User: The target is a DUF6968 domain-containing protein from Lysobacter, and the binder is a nanobody.

Target sequence: MWLAERRLRRVAADGSVATVRVRIGQPRTHRDDCVCAVELDSGSGPASRHEIHGVDAWQAIVLAMGFARAMLQAQLRQGHRLLWPDDDEPYALDDLFPSAK

Starting nanobody: QGQLVESGGGLVQPGGSLRLSCADAGDTDFAVFMAWYRQAPGKERELVARIDFYGDIKYADFVKGRFTISRDNAKSTLYLQMNSLKPEDTAMYYCARGPGFTRSGPAAYWGQGTRVTVSA

Predicted starting complex, target first:
């Protein structure tokens, strides 16, 4: 069950375009932790899915959001451009995710 | 999965230095954290130093000022520079990385460890 989804348009250096979806799962209680899934689906293969662990639901969500940001940051480092789905405005990671500092 | 390989341990005199390395031979691109832990005989495994995916670093109180954790993202390698070594630093040193934390400790993959012995 997904709590949230972010949809972006990815433009590769060669000009190819894909829709990218990042999803954050509902936190699930585990024996001595809480697990929150993060999924990135670029439509060009199997979705990348990670299970993030926290001591409680709060920490699991915080860490999952940071992990989602890291996955999107890696796309930018590979030379991809990330845009809002409905226009060509660049997606600013620092403006859209919590910052530690 | 976690194919963590530690190196750089050995025998050193008090006051000496060692640099531990941890290579990730697996194909994992991301972790919530990477860390060094240590375990002396008869003691529980304890955190030495940790770095998270934001680059925030935490050191155990006993390490302050003597050890430096760092990583080389291009080589997928974690380092621990250990200076001013003391006999109480004698332990197996383990590299860890993983997807988060539990109430009992880190959710982590572990290496086999590298031995550090500090003695005259």
């Amino acid at each position: 069950m997904w709590l949230a989804e972010r949809r972006l348009r990815r433009v590769a250096a060669d000009g190819s375009v894909a829709t990218v979806r990042v999803r954050i799962g509902q936190p699930r209680t585990h024996r001595d932790d809480c697990v929150c899934a993060v999924e990135l689906d670029s439509g060009s293969g199997p979705a990348s899915r990670h299970e993030i662990h926290g001591v409680d639901a709060w920490q699991a969500i915080v860490l999952a959001m940071g992990f989602a940001r890291a996955m999107l940051q890696a796309q930018l480092r590979q030379g991809h451009r990330l845009l809002w789905p409905d226009d060509d405005e660049p997606y600013a990671l620092d403006d859209l995710f919590p910052s530690a500092k | 999965q976690g194919q963590l390989v530690e190196s750089g341990g050995g025998l050193v005199q008090p006051g000496g230095s060692l640099r531990l390395s941890c290579a990730d031979a697996g194909d994992t691109d991301f972790a919530v954290f990477m860390a060094w832990y240590r375990q002396a005989p008869g003691k529980e495994r304890e955190l030495v130093a940790r770095i998270d995916f934001y680059g925030d670093i935490k050191y155990a109180d006993f390490v302050k000022g003597r050890f430096t954790i760092s990583r080389d993202n291009a080589k997928s390698t974690l380092y621990l520079q250990m200076n001013s070594l003391k006999p109480e630093d004698t332990a197996m040193y383990y590299c860890a990385r993983g997807p988060g934390f539990t109430r009992s400790g880190p959710a982590a993959y572990w290496g086999q460890g590298t031995r550090v012995t500090v003695s005259a």

What does the binding site look like?

Advisor: It combines a target strand around H53, loops carrying D32, D33 and V55, and a hydrophobic helix face with L63, F67 and M71. The nanobody's CDR3 follows the strand and reaches the loops, while CDR1 and CDR2 meet the helix. Numbering is sequential along each chain, with no antibody scheme. All structures and binding effects here are predictions, so experiments might show something different.

User: Taking the starting nanobody as the template, what does T to W at position 102 do?

Advisor: Computed binding goes down sharply. In CDR3, T102 rests against the target's D32 and D33, whereas the tryptophan design cannot be placed reliably. A bulky indole probably fits poorly beside this acidic loop.

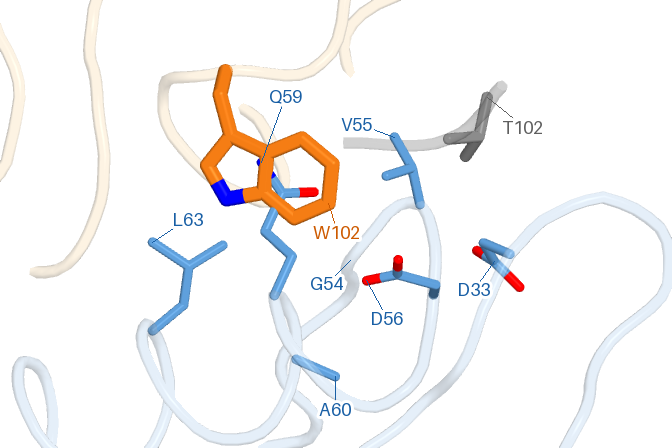
T to W at position 102, overlaid on the template's pose, with the old side chain gray, the new one orange and target residues including D33, V55 and Q59 blue. Throughout, dashed lines are the polar contacts of just the one model drawn; the text follows the consensus of the predictions, so the two can differ.

User: And R to M at position 103?

Advisor: Computed binding drops a long way. The binder's R103 lies against target D32 and V55 and hydrogen-bonds to the backbone of R31, D32 and V55. With methionine, no dependable pose emerges. It offers length but lacks arginine's side-chain hydrogen-bond donors, which may be what these loops need.

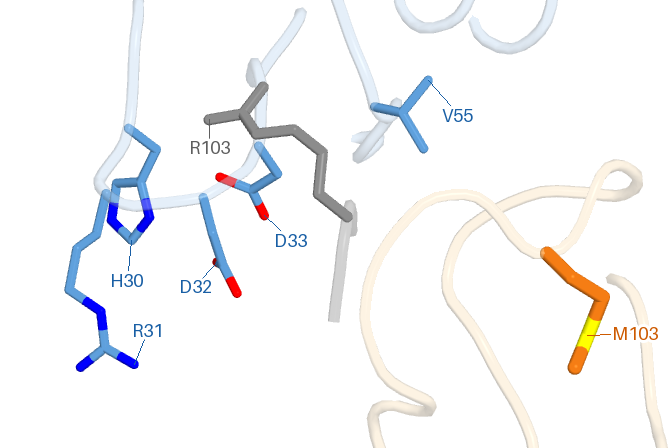
R to M at position 103, overlaid on the template's pose near target R31, D32 and V55.

User: What about G to P at position 100?

Advisor: Computed binding goes far down. G100 in CDR3 only grazes target H53, yet the proline design has no clear placement. Lost contacts explain little, so the loop may need a backbone shape that glycine adopts easily.

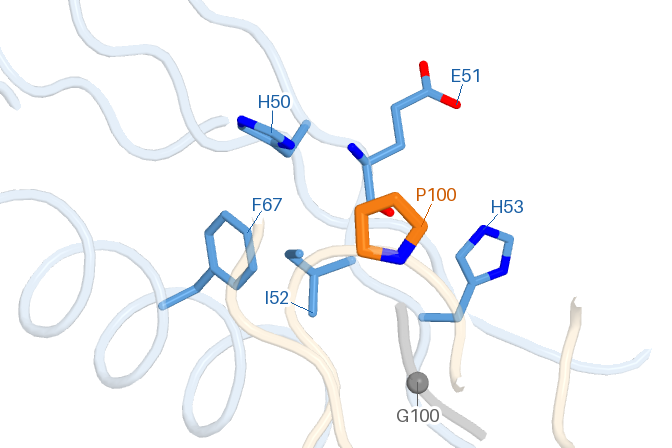
G to P at position 100, overlaid on the template's pose near target I52 and H53.

User: How does F to Y at position 101 fare?

Advisor: Computed binding is about the same, so the template stays. Either residue at this CDR3 position makes backbone hydrogen bonds with target H53 and G54 and leans on L63. The added hydroxyl seems tolerated without contributing much.

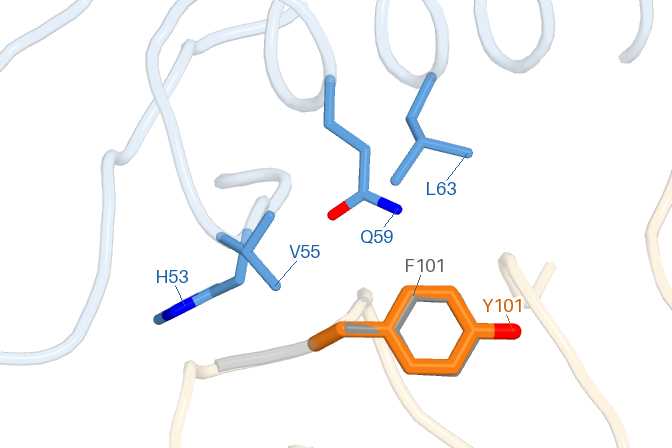
F to Y at position 101, with target H53, V55, Q59 and L63.

User: What happens with P to L at position 99?

Advisor: Computed binding goes up greatly, and this design becomes the template. L99 keeps proline's backbone hydrogen bond to target H53 but not its packing there, so the contacts don't explain the gain. Removing the proline ring may let CDR3 settle more comfortably along the strand.

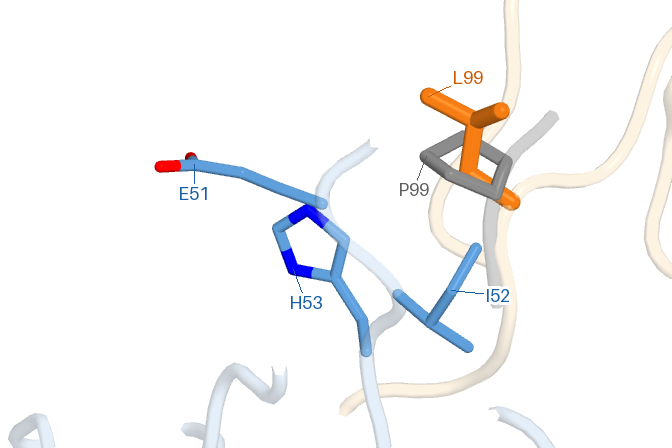
P to L at position 99, with target E51, I52 and H53.

User: With L99 in place, what does F to A at position 101 do?

Advisor: It sends computed binding steeply down. In this template, F101 touches target Q59 and L63 while its backbone pairs with H53 and G54. The alanine design finds no convincing pose. Alanine could form the same backbone bonds, which suggests that the ring's packing matters.

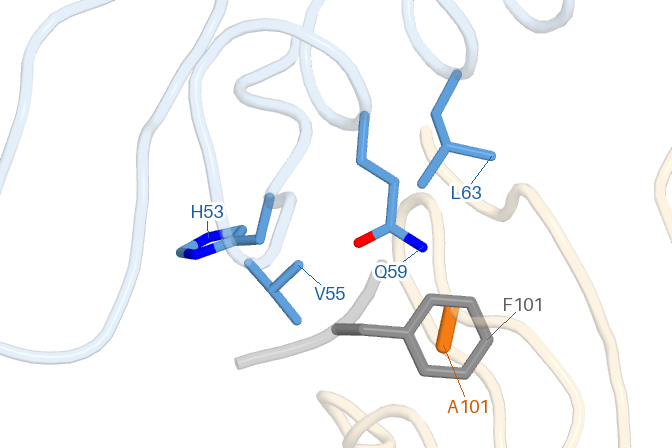
F to A at position 101, overlaid on the template's pose near target Q59 and L63.

User: And G to D at position 100?

Advisor: Computed binding falls heavily. The binder's glycine just brushes target H53 and L63, and with aspartate the complex is uncertain. As with proline, the loop may lack the room or backbone freedom for the replacement, and a charge near hydrophobic residues could add to the cost.

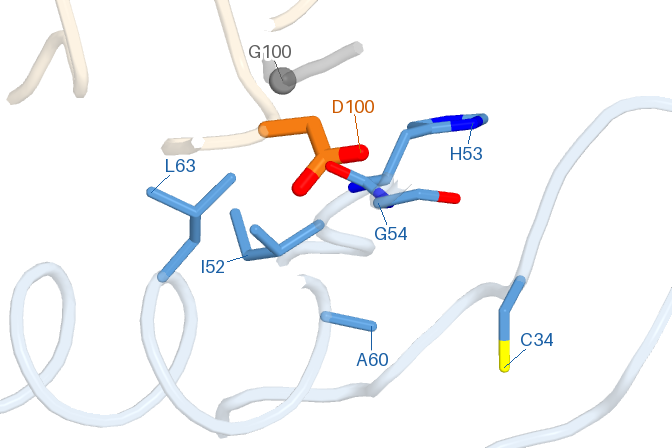
G to D at position 100, overlaid on the template's pose near target I52, H53 and L63.

User: What comes of Y to L at position 54?

Advisor: Computed binding goes down. Y54 in CDR2 skims target G66 and R69, while leucine makes no lasting contact. The binder's neighboring F53 also loses its packing against target F67, so tyrosine may help by positioning that ring.

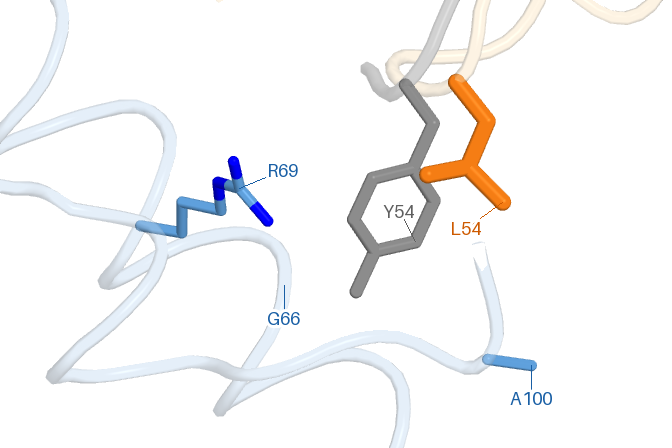
Y to L at position 54, with target G66, R69 and A100.

User: How about F to I at position 30?

Advisor: Computed binding goes up, and I30 joins L99 in the template. In CDR1, F30 contacts target H50, F67 and M71, whereas isoleucine sits against F67 and A74. The smaller, branched hydrophobic side chain may fit this helix surface better.

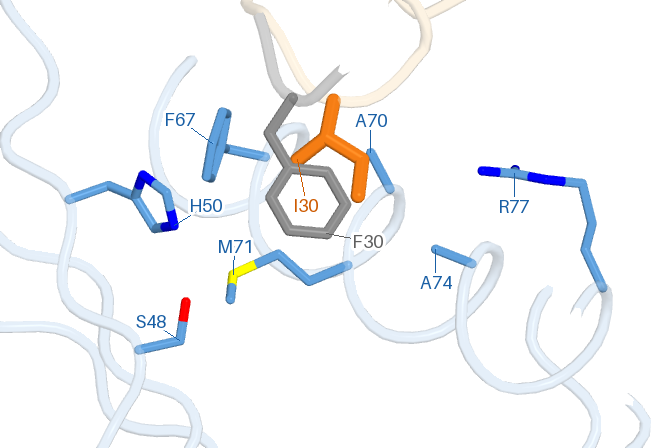
F to I at position 30, with target H50, F67, M71 and A74.

User: What does V to L at position 32 do?

Advisor: Computed binding goes down markedly. The binder's V32, in CDR1, nestles against target I52 and L63; leucine keeps L63 but trades I52 for F67. Elsewhere, binder F53 shifts from target L63 and F67 to R69 and A70, and binder T102 loses its packing with target D32. The extra bulk seems to nudge the wider interface out of position.

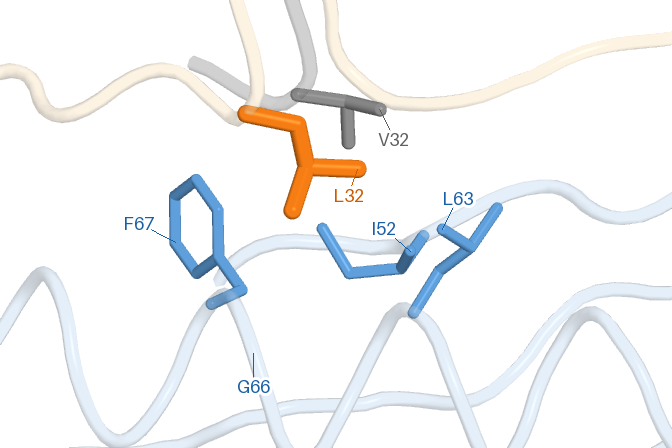
V to L at position 32, with target I52, L63 and F67.

User: What about F to Y at position 101 on this template?

Advisor: Computed binding holds roughly level, and F101 stays. Tyrosine keeps the backbone bonds to target H53 and G54 and the contact with L63. It adds packing against Q59 but loses a backbone bond to V55, changes that may offset each other.

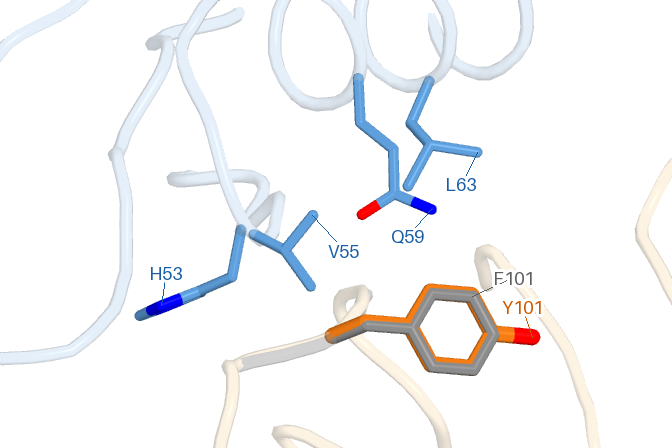
F to Y at position 101, beside target H53, V55, Q59 and L63.

User: And V to W at position 32?

Advisor: There is a large drop in computed binding. Valine fits against target I52 and L63, but the tryptophan design has no trustworthy pose. Together with the leucine result, this points to limited space between the target's strand and helix.

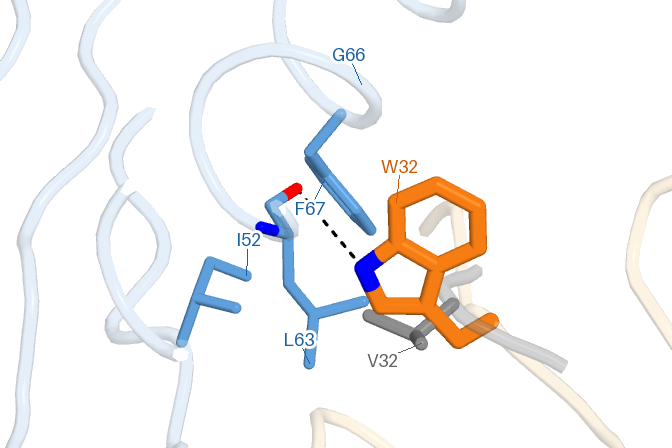
V to W at position 32, with target I52, L63, G66 and F67.

User: How does F to A at position 101 fare with I30 present?

Advisor: Again, computed binding goes far down. The template's F101 pairs with the backbone of target H53, G54 and V55 and rests on L63, while alanine leaves the binder's placement unresolved. The mutation in CDR1 apparently cannot make up for the missing ring.

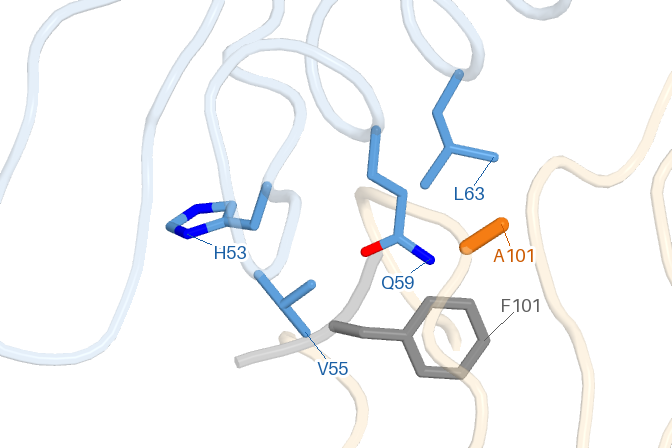
F to A at position 101, overlaid on the template's pose near target H53, V55 and L63.

User: What happens with L to F at position 99?

Advisor: Computed binding barely moves, so the template keeps L99. Phenylalanine preserves the backbone bond to target H53 and adds packing against it, but binder R103 loses its hydrogen bond to the backbone of target V55. Since leucine and phenylalanine perform alike, avoiding proline may matter more than the particular side chain.

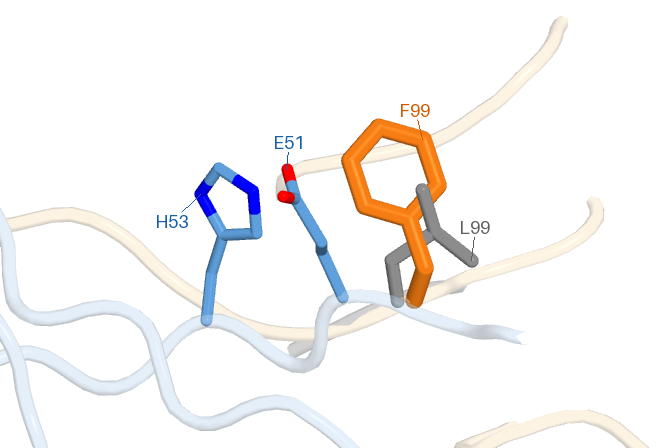
L to F at position 99, with target E51 and H53.

User: And F to N at position 101?

Advisor: Computed binding goes down by a wide margin. The binder's F101 links the target's H53 to V55 backbone with the helix at L63, and the asparagine design gives no reliable arrangement. A small polar amide is probably a poor substitute for the aromatic surface of phenylalanine or tyrosine.

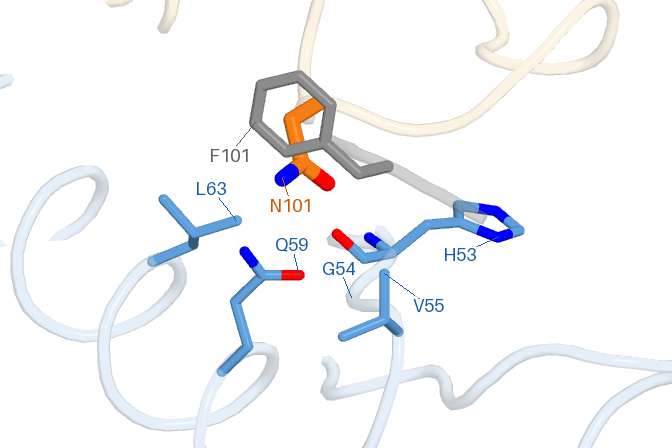
F to N at position 101, with target H53, G54, V55 and L63.

User: What does R to L at position 103 do?

Advisor: Computed binding falls sharply. The template's R103 lies against target D32 and V55 and hydrogen-bonds to their backbones, while the leucine design cannot be positioned with confidence. As with methionine, hydrophobic packing alone seems unable to replace arginine's hydrogen bonding and positive charge near an acidic loop.

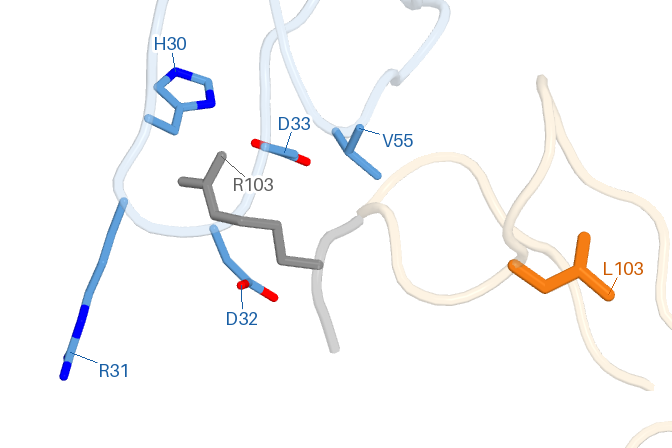
R to L at position 103, overlaid on the template's pose near target D32, D33 and V55.

User: Which design ranks highest overall?

Advisor: It is the one carrying P to L at position 99 and F to I at position 30. Its computed binding is far above that of the start, and its interface is predicted with moderate confidence.

Its sequence: QGQLVESGGGLVQPGGSLRLSCADAGDTDIAVFMAWYRQAPGKERELVARIDFYGDIKYADFVKGRFTISRDNAKSTLYLQMNSLKPEDTAMYYCARGLGFTRSGPAAYWGQGTRVTVSA

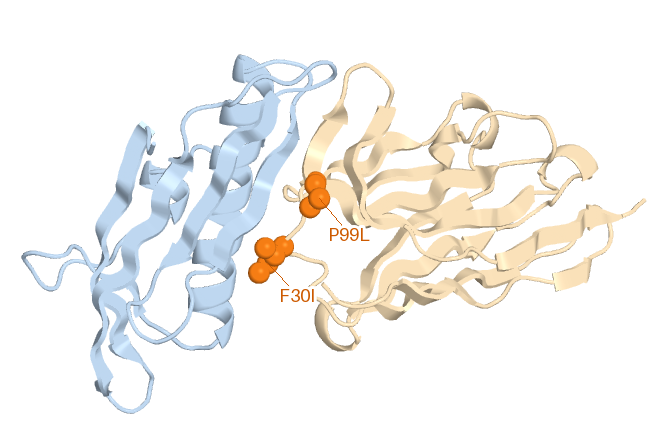
The whole final complex, with the target pale blue, the binder pale orange and the mutated side chains I30 and L99 as orange spheres.

User: So what does this target want from a binder?

Advisor: The predictions favor a CDR3 whose backbone pairs with the target from H53 to V55. On the binder, that means leucine or phenylalanine at 99, glycine at 100, and phenylalanine or tyrosine at 101 to cover target L63. They also favor keeping the binder's T102 and R103, polar residues that hydrogen-bond with the target's acidic loop. Binder S104 bonds to target D32 too, and binder D29 forms a salt bridge with target R77, though no mutation tests either.

Against the helix, the preferred binder has isoleucine at 30, a compact valine at 32 and tyrosine at 54, beside an F53 that rests on target L63, G66 and F67. The predictions argue against proline at 99, proline or aspartate at 100, small nonaromatic residues at 101, tryptophan at 102, hydrophobic replacements at 103, leucine at 54 and added bulk at 32.